# An antibody Fv against Mini-ribonuclease 3

One lysine, on a helix of Mini-ribonuclease 3 from Candidatus Borkfalkia, met both chains of the starting antibody Fv: the heavy chain engaged its backbone and packed against it, while the light chain paired with its charge. All structures and effects described here were computed, not measured, and rest on how a predictive model rated the interface.

Target sequence: MEEEKARRLNPVVLAFIGDAAYSLYIREKLVFASDYKTGTLQKLSSASVSAKGQAALLKNIEAKFTDTEREIFLRGRNAKKPTKSKNATVAEYNLSTGFEAVVGYLYLTGAYARLDDLLSEEQDEVRG

Starting Fv: VH: QVQLQQSRAELARPGASVKMSCKASGYNFTSSAMQWVKQRPGQALEWIGYIPIYKGETKNNQKFKDKATLTADKSSSTAYMQLSSLTSDDSAVYYCARNFSIFDYWGQGTTLTVSS VL: DIVLTQSPAILSVTPGDSVSLSCRASQSIDIDLHWYQQRSHESPRLLITYIEILDSGIPSRFSGNGSGTDFTLNINSVETEDFGMYFCQQSSSHPYTFGGGTKLEIK

Structure prediction before any mutation:
Amino acid sequence: MEEEKARRLNPVVLAFIGDAAYSLYIREKLVFASDYKTGTLQKLSSASVSAKGQAALLKNIEAKFTDTEREIFLRGRNAKKPTKSKNATVAEYNLSTGFEAVVGYLYLTGAYARLDDLLSEEQDEVRG
Amino acid sequence: QVQLQQSRAELARPGASVKMSCKASGYNFTSSAMQWVKQRPGQALEWIGYIPIYKGETKNNQKFKDKATLTADKSSSTAYMQLSSLTSDDSAVYYCARNFSIFDYWGQGTTLTVSS
Amino acid sequence: DIVLTQSPAILSVTPGDSVSLSCRASQSIDIDLHWYQQRSHESPRLLITYIEILDSGIPSRFSGNGSGTDFTLNINSVETEDFGMYFCQQSSSHPYTFGGGTKLEIK
């Protein structure tokens, strides 16, 4: 998808895509790291992809956002939302929606290398 | 364990400059930001500015624009703050603190005393 | 600049009391309000982010609430280790600003 088109999407729609993309990223990472049974994989992935898990992750990646990514994050965080998460505070849900909007944007525009750099837990050098 | 170790107390004369350090360990220094905060005795904390380590592009409180210069050395995981043209109003404890919008880990503080 | 006004300036209590500390912003700051504790002769310590999210390792007797311009830090059943200064901080716009603090002291 072209960047301009993706930027004009409703940030909640971006977060809809980002939820799935981030869930896939986490599942792939867990499968790659170990030979866990599916029940264990489901438990470990659920903690990471939850609104609470995403809000905690945000502390570590917020400084890495580009200006465009920060703009999308704030739009998603501050967007009026039709539903609430049952297992997260309003603040956690809002933060997670902002984070997932960024993930959704990068996924839809094909910026997979940038997405991997953003989500990497290892030391990141300036690569672009 | 995240740890921010600040340099020793400084004694300086008016008009001089000092450079303080904040050495980080226990986390990914390059993917974070370093904040600097001033605290005079019995007064509120004042935000000086921050440096996003990977970009190096600083943002300063306008009040400190010509007073404080923020830099970082990725290879030593150390952030620096230089204070110039010192006056007695610069006498304070200065903290470094980790991260971009919140201050989740703090150094122990560096006391600066500026006297004749 | 966004001014954060904390009240009361001093709060004298007995351990076991429950207290609420107020922070008021001069304009709306959305959820960008954070709370810190500073014990005597120590560095500040993060307690709560984004109005209500407890930082890791912070006791559940601490809680936060509020919206927009009016925010509250609650301490349910104060313990002797809780005495000290409490500051709010906003990250909604530059410059980031701190409140003047509330001193929680033993009665």

Numbering runs sequentially along each chain, without a standard antibody scheme. Antibody residues are marked heavy or light, and all others belong to the target. The lysine was Lys59, part of a mostly helical site. Heavy CDR-H3 lay against Lys59, Glu62, Ala63 and Arg70, while the light chain covered Arg77 and the stretch from Thr89 to Leu95. Each design was made from, and compared with, the reference, meaning the best design up to that point.

Design 1. Heavy N28Q + light I31W was predicted to bind far worse than the starting Fv. Heavy Asn28 had rested against Gln123, and light Ile31 against Arg77, Ala91 and Leu95, but the variant could not be placed reliably. An indole may have been too bulky for the space around light position 31, although the lengthened heavy-chain amide could also have contributed.

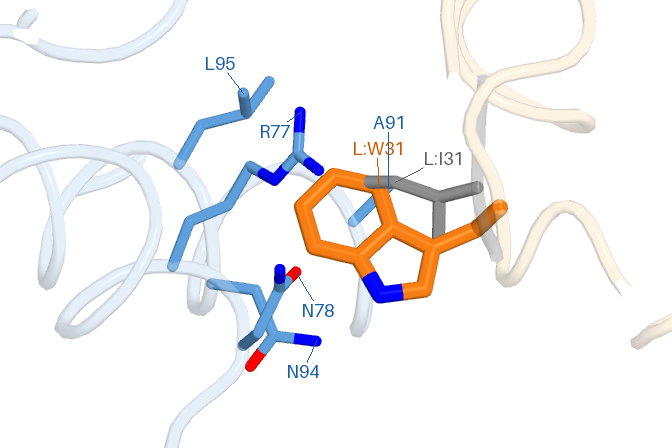
Light I31W beside target Arg77, Ala91 and Leu95, with the old side chain gray, the new one orange and target residues blue, as in all the close-ups. The close-ups each come from a single predicted structure, whose polar contacts are dashed; some don't hold up in repeat predictions, and the text doesn't count them.

Design 2. With heavy Y54E + N99T, predicted binding was much weaker, and no dependable binding mode emerged. Heavy Asn99 had hydrogen-bonded to the backbone of Lys59, a reach that the shorter, branched threonine might not match. Heavy Tyr54 had no persistent partner, and the effects of the two substitutions could not be separated.

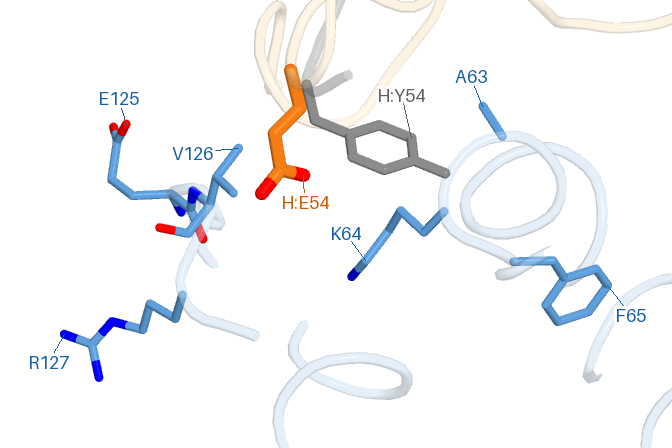
Heavy Y54E, superposed on the reference pose, near target Ala63, Lys64 and Phe65.

Design 3. Heavy N99L + D104K was predicted to destabilize the complex severely, leaving its geometry uncertain. Leucine resembles asparagine in size, but its side chain cannot hydrogen-bond to the Lys59 backbone. Heavy Asp104 had only grazed Lys59, yet a lysine there would bring like charges together. Either change could have been costly.

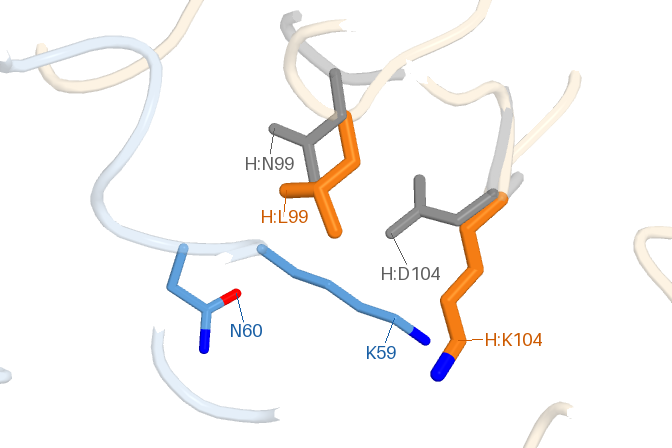
Heavy N99L + D104K, superposed on the reference pose, with target Lys59 and Asn60.

Design 4. Heavy S31R + S101K scored far below the reference. Heavy Ser31 had sat against Lys64, and heavy Ser101 had hydrogen-bonded to Glu62. With long cations replacing both small side chains, the model found no convincing arrangement. Crowding, or repulsion from Lys64 and Arg70, may have outweighed any attraction to Glu62.

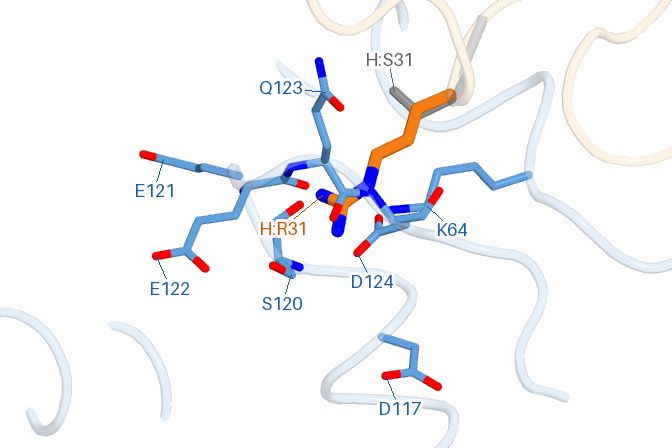
Heavy S31R, superposed on the reference pose, near target Lys64, Glu121 and Gln123.

Design 5. Heavy Y54G alone was predicted to bind much more weakly, and its position on the target was unresolved. The contacts did not explain this, since the tyrosine had made no lasting interaction. Its ring may have supported the shape of CDR-H2, or glycine may have made the loop too flexible.

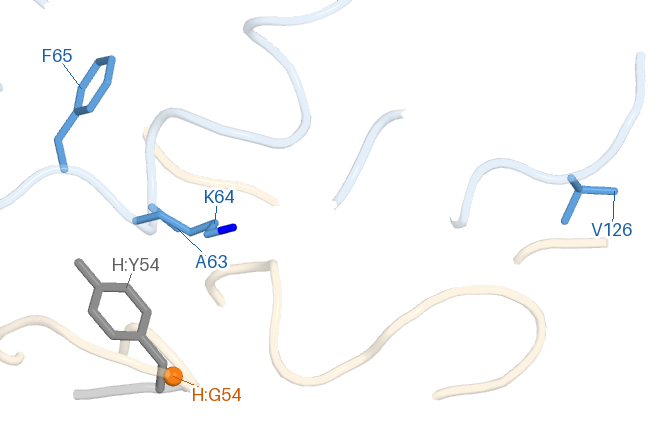
Heavy Y54G near target Ala63, Lys64 and Phe65.

Design 6. Light D30R + D55E was predicted to bind better and became the reference. Light Asp30 had only brushed Arg77 and Asn78, whereas the longer arginine packed against Asn78. Light Glu55 preserved the salt bridge to Lys59 with an extra methylene of reach, while light Ile31 lost contact with Leu95. The added packing or a better-placed carboxylate could have accounted for the gain.

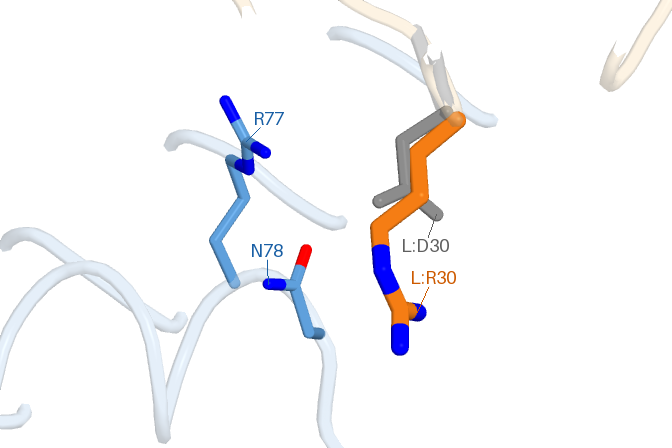
Light D30R with target Arg77 and Asn78.

Design 7. Light I31M + E52D left predicted binding essentially unchanged and was not retained. Where light Ile31 touched only Arg77 in this reference, methionine also reached Ala91, Asn94 and Leu95. The shorter light Asp52 hydrogen-bonded to Thr89 but gave up the glutamate's packing on Ala91 and its bond to that residue's backbone. A gain and a loss may have cancelled.

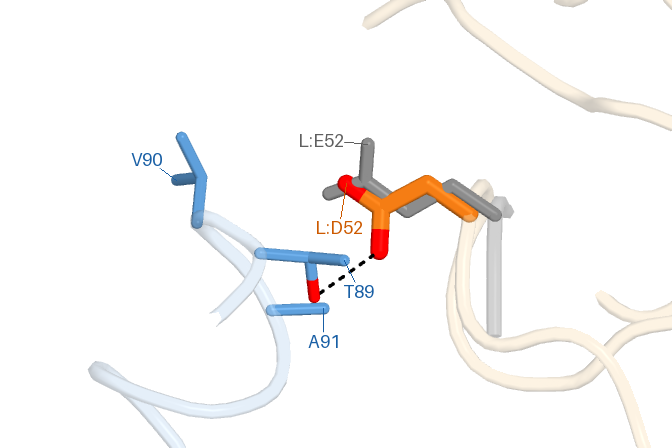
Light E52D beside target Thr89, Val90 and Ala91.

Design 8. Heavy K55N scored level with the reference, which stayed in place. The lysine had hydrogen-bonded to the backbone of Phe65, and asparagine found no regular partner. That bond apparently contributed little, as is plausible for a flexible side chain that water can solvate equally well.

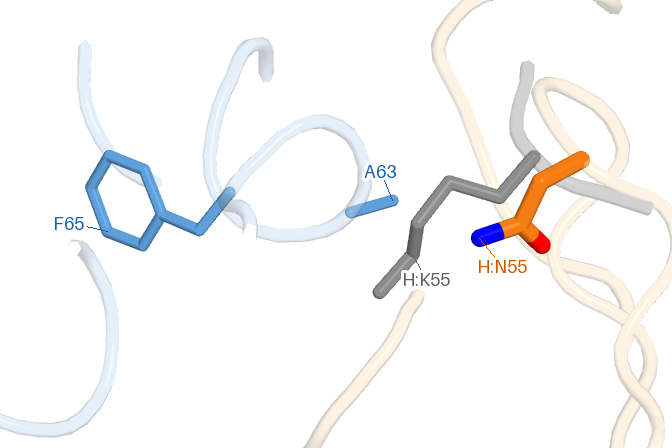
Heavy K55N near target Ala63 and Phe65.

Design 9. Heavy Y54N was predicted to bind worse. The tyrosine had only skimmed Asp117, and asparagine made no consistent contact. Taken with the glycine variant, this suggested that the large ring served a purpose which its sparse contacts did not reveal.

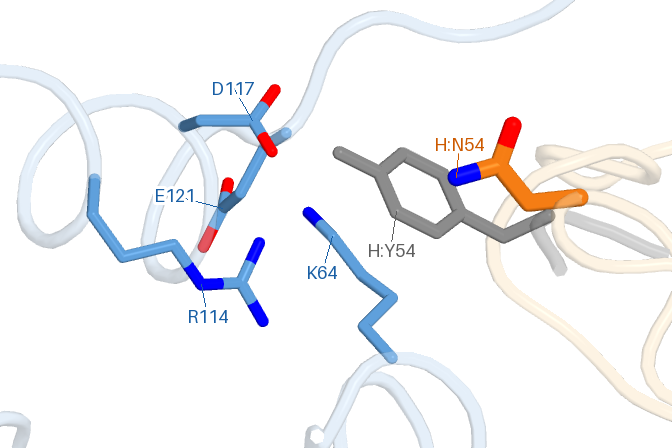
Heavy Y54N with target Lys64, Asp117 and Glu121.

Design 10. For heavy F100G + light R30S, predicted binding was far weaker. Glycine gave up the phenyl ring's packing against Glu62, Ala63 and Arg70, while serine made only glancing contact with Arg77 and Asn78. The Fv shifted, and light Ile31 regained Leu95. The cavity left by the ring was a likely cause, though packing was lost on both chains at once.

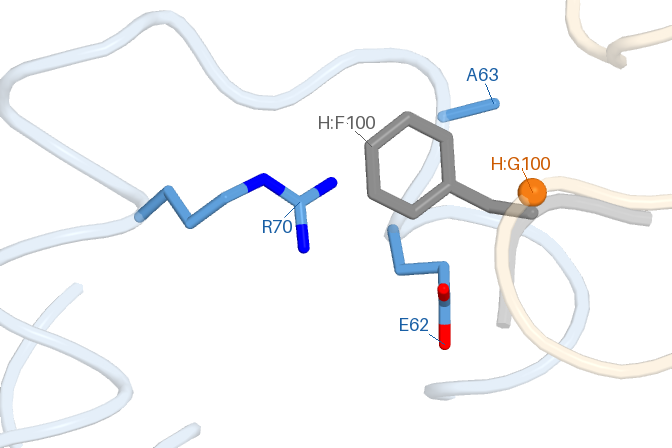
Heavy F100G with target Glu62, Ala63 and Arg70.

Design 11. Heavy P52I was predicted to stabilize the complex and was carried into the new reference. Proline and isoleucine each made only marginal contact with Ala63, so the contacts offered no clear reason. Isoleucine may have relaxed the CDR-H2 backbone or filled nearby space more fully.

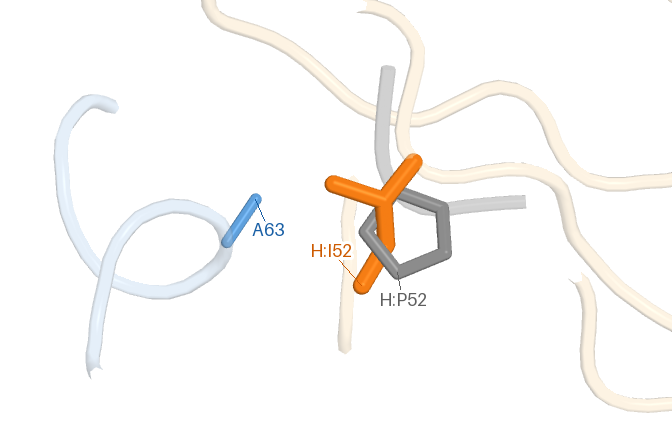
Heavy P52I beside target Ala63.

Design 12. Light Y50R was predicted to bind far more weakly, with no trustworthy placement of the Fv. The tyrosine had packed against Leu95. Arginine replaced that aromatic face with a flexible cation, probably a poor partner for leucine and an unfavorable neighbor for Arg77.

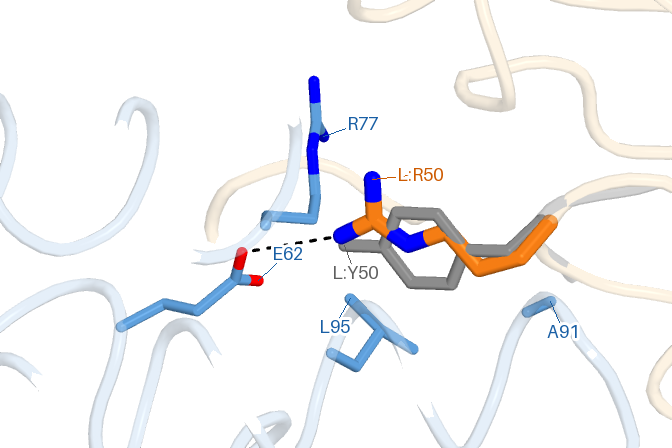
Light Y50R among target Glu62, Arg77, Ala91 and Leu95.

Design 13. Heavy F100V + S101H scored far below the reference. Valine still touched Glu62 and Ala63 but fell short of Arg70. Histidine packed against Arg70 and hydrogen-bonded to it, but the serine's bond to Glu62 was gone. Recovering Arg70 from the adjacent position evidently did not replace the original pairing of ring and hydroxyl.

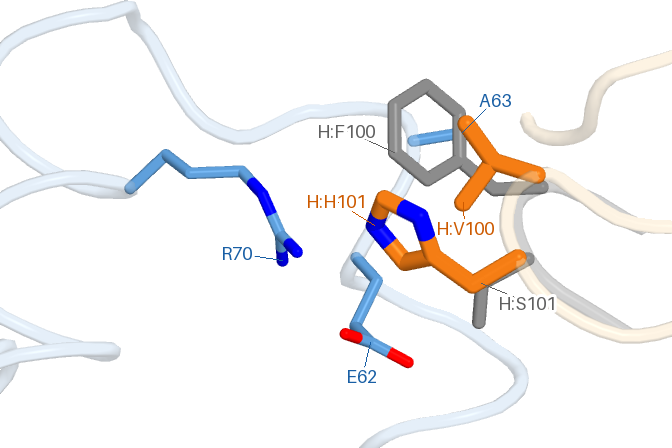
Heavy F100V + S101H with target Glu62, Ala63 and Arg70.

Design 14. Heavy F100Y + light D32W was predicted to destabilize the complex greatly. The Fv adopted a different pose, in which heavy Tyr100 kept only Ala63. Light Trp32, lacking the aspartate's salt bridge to Arg77, lay against Glu62, Arg70, Phe73 and Leu74. The indole had thus taken over part of the phenylalanine's site, so the result did not show whether tyrosine alone would be tolerated.

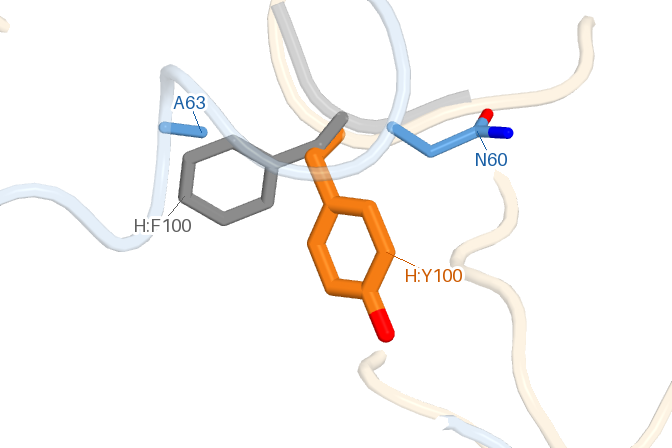
Heavy F100Y near target Asn60 and Ala63, with the earlier Fv superposed on this design's pose.

Design 15. Heavy T58I + light I31M was predicted to bind more tightly and became the reference. Heavy position 58 had no sustained target contact before or after. Light Ile31 touched Arg77 and Leu95 in the outgoing reference, and methionine added Ala91 and Asn94, as in design 7. Its flexible, unbranched chain plausibly fitted this surface better, though an indirect effect of heavy Ile58 could not be excluded.

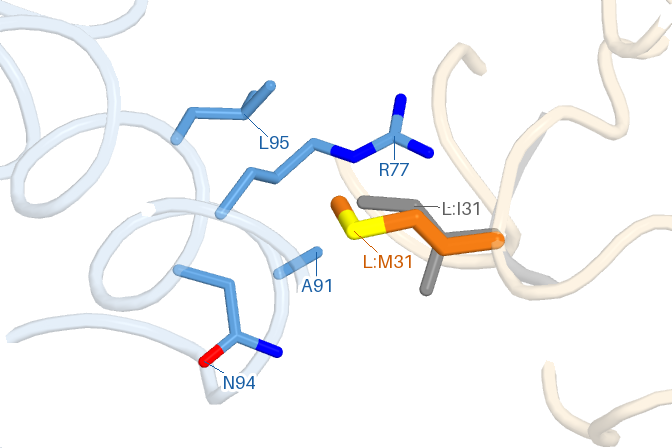
Light I31M with target Arg77, Ala91, Asn94 and Leu95.

Design 16. Light E55G was predicted to bind worse. The salt bridge to Lys59 disappeared, and heavy Ile102 also lost its packing on that lysine. The carboxylate may therefore have both neutralized Lys59 and held it against the heavy chain.

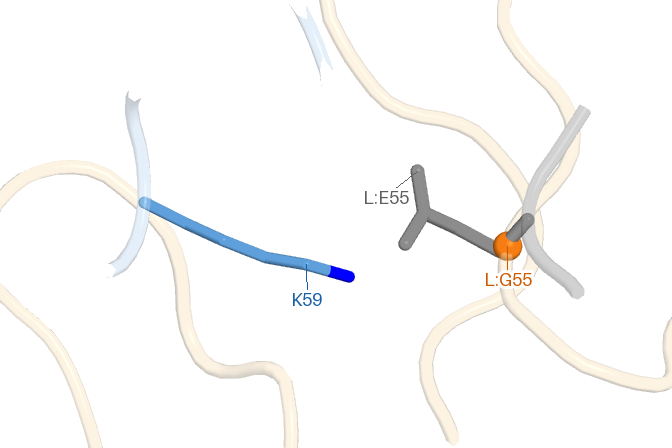
Light E55G with target Lys59.

Design 15 was the best overall and was predicted to bind far better than the starting Fv. It carried heavy P52I + T58I and light D30R + I31M + D55E. In its confidently modelled interface, heavy Ile52 packed on Ala63, heavy Asn28 hydrogen-bonded to Glu121, and heavy Tyr54 lay against Lys64 and bonded to its backbone.

Final Fv: VH: QVQLQQSRAELARPGASVKMSCKASGYNFTSSAMQWVKQRPGQALEWIGYIIIYKGEIKNNQKFKDKATLTADKSSSTAYMQLSSLTSDDSAVYYCARNFSIFDYWGQGTTLTVSS VL: DIVLTQSPAILSVTPGDSVSLSCRASQSIRMDLHWYQQRSHESPRLLITYIEILESGIPSRFSGNGSGTDFTLNINSVETEDFGMYFCQQSSSHPYTFGGGTKLEIK

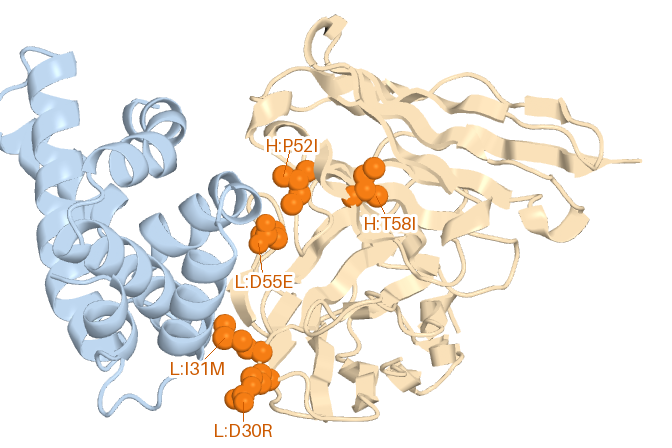
The final complex, with the target pale blue, the Fv pale orange and side chains that differ from the start as orange spheres.

On this target, the predictions favored an acid at light 55 for Lys59, an aromatic ring at light 50 for Leu95, and tyrosine at heavy 54, each supported by single substitutions, along with isoleucine at heavy 52. Combined substitutions pointed, less directly, to keeping heavy Asn99 for the Lys59 backbone, heavy Phe100 for the Glu62–Ala63–Arg70 surface, a small hydroxyl at heavy 101 for Glu62, and an acid at light 32 for Arg77. They also favored long, flexible side chains at light 30 and 31, reaching Asn78 and the Ala91–Leu95 patch, with glutamate retained at light 52. The changes to avoid were those seen in the lower-scoring designs: shrinking the interface aromatics, removing the acids that paired with Lys59 and Arg77, introducing tryptophan at light 31 or 32, and adding cations in CDR-H3 or at light 50.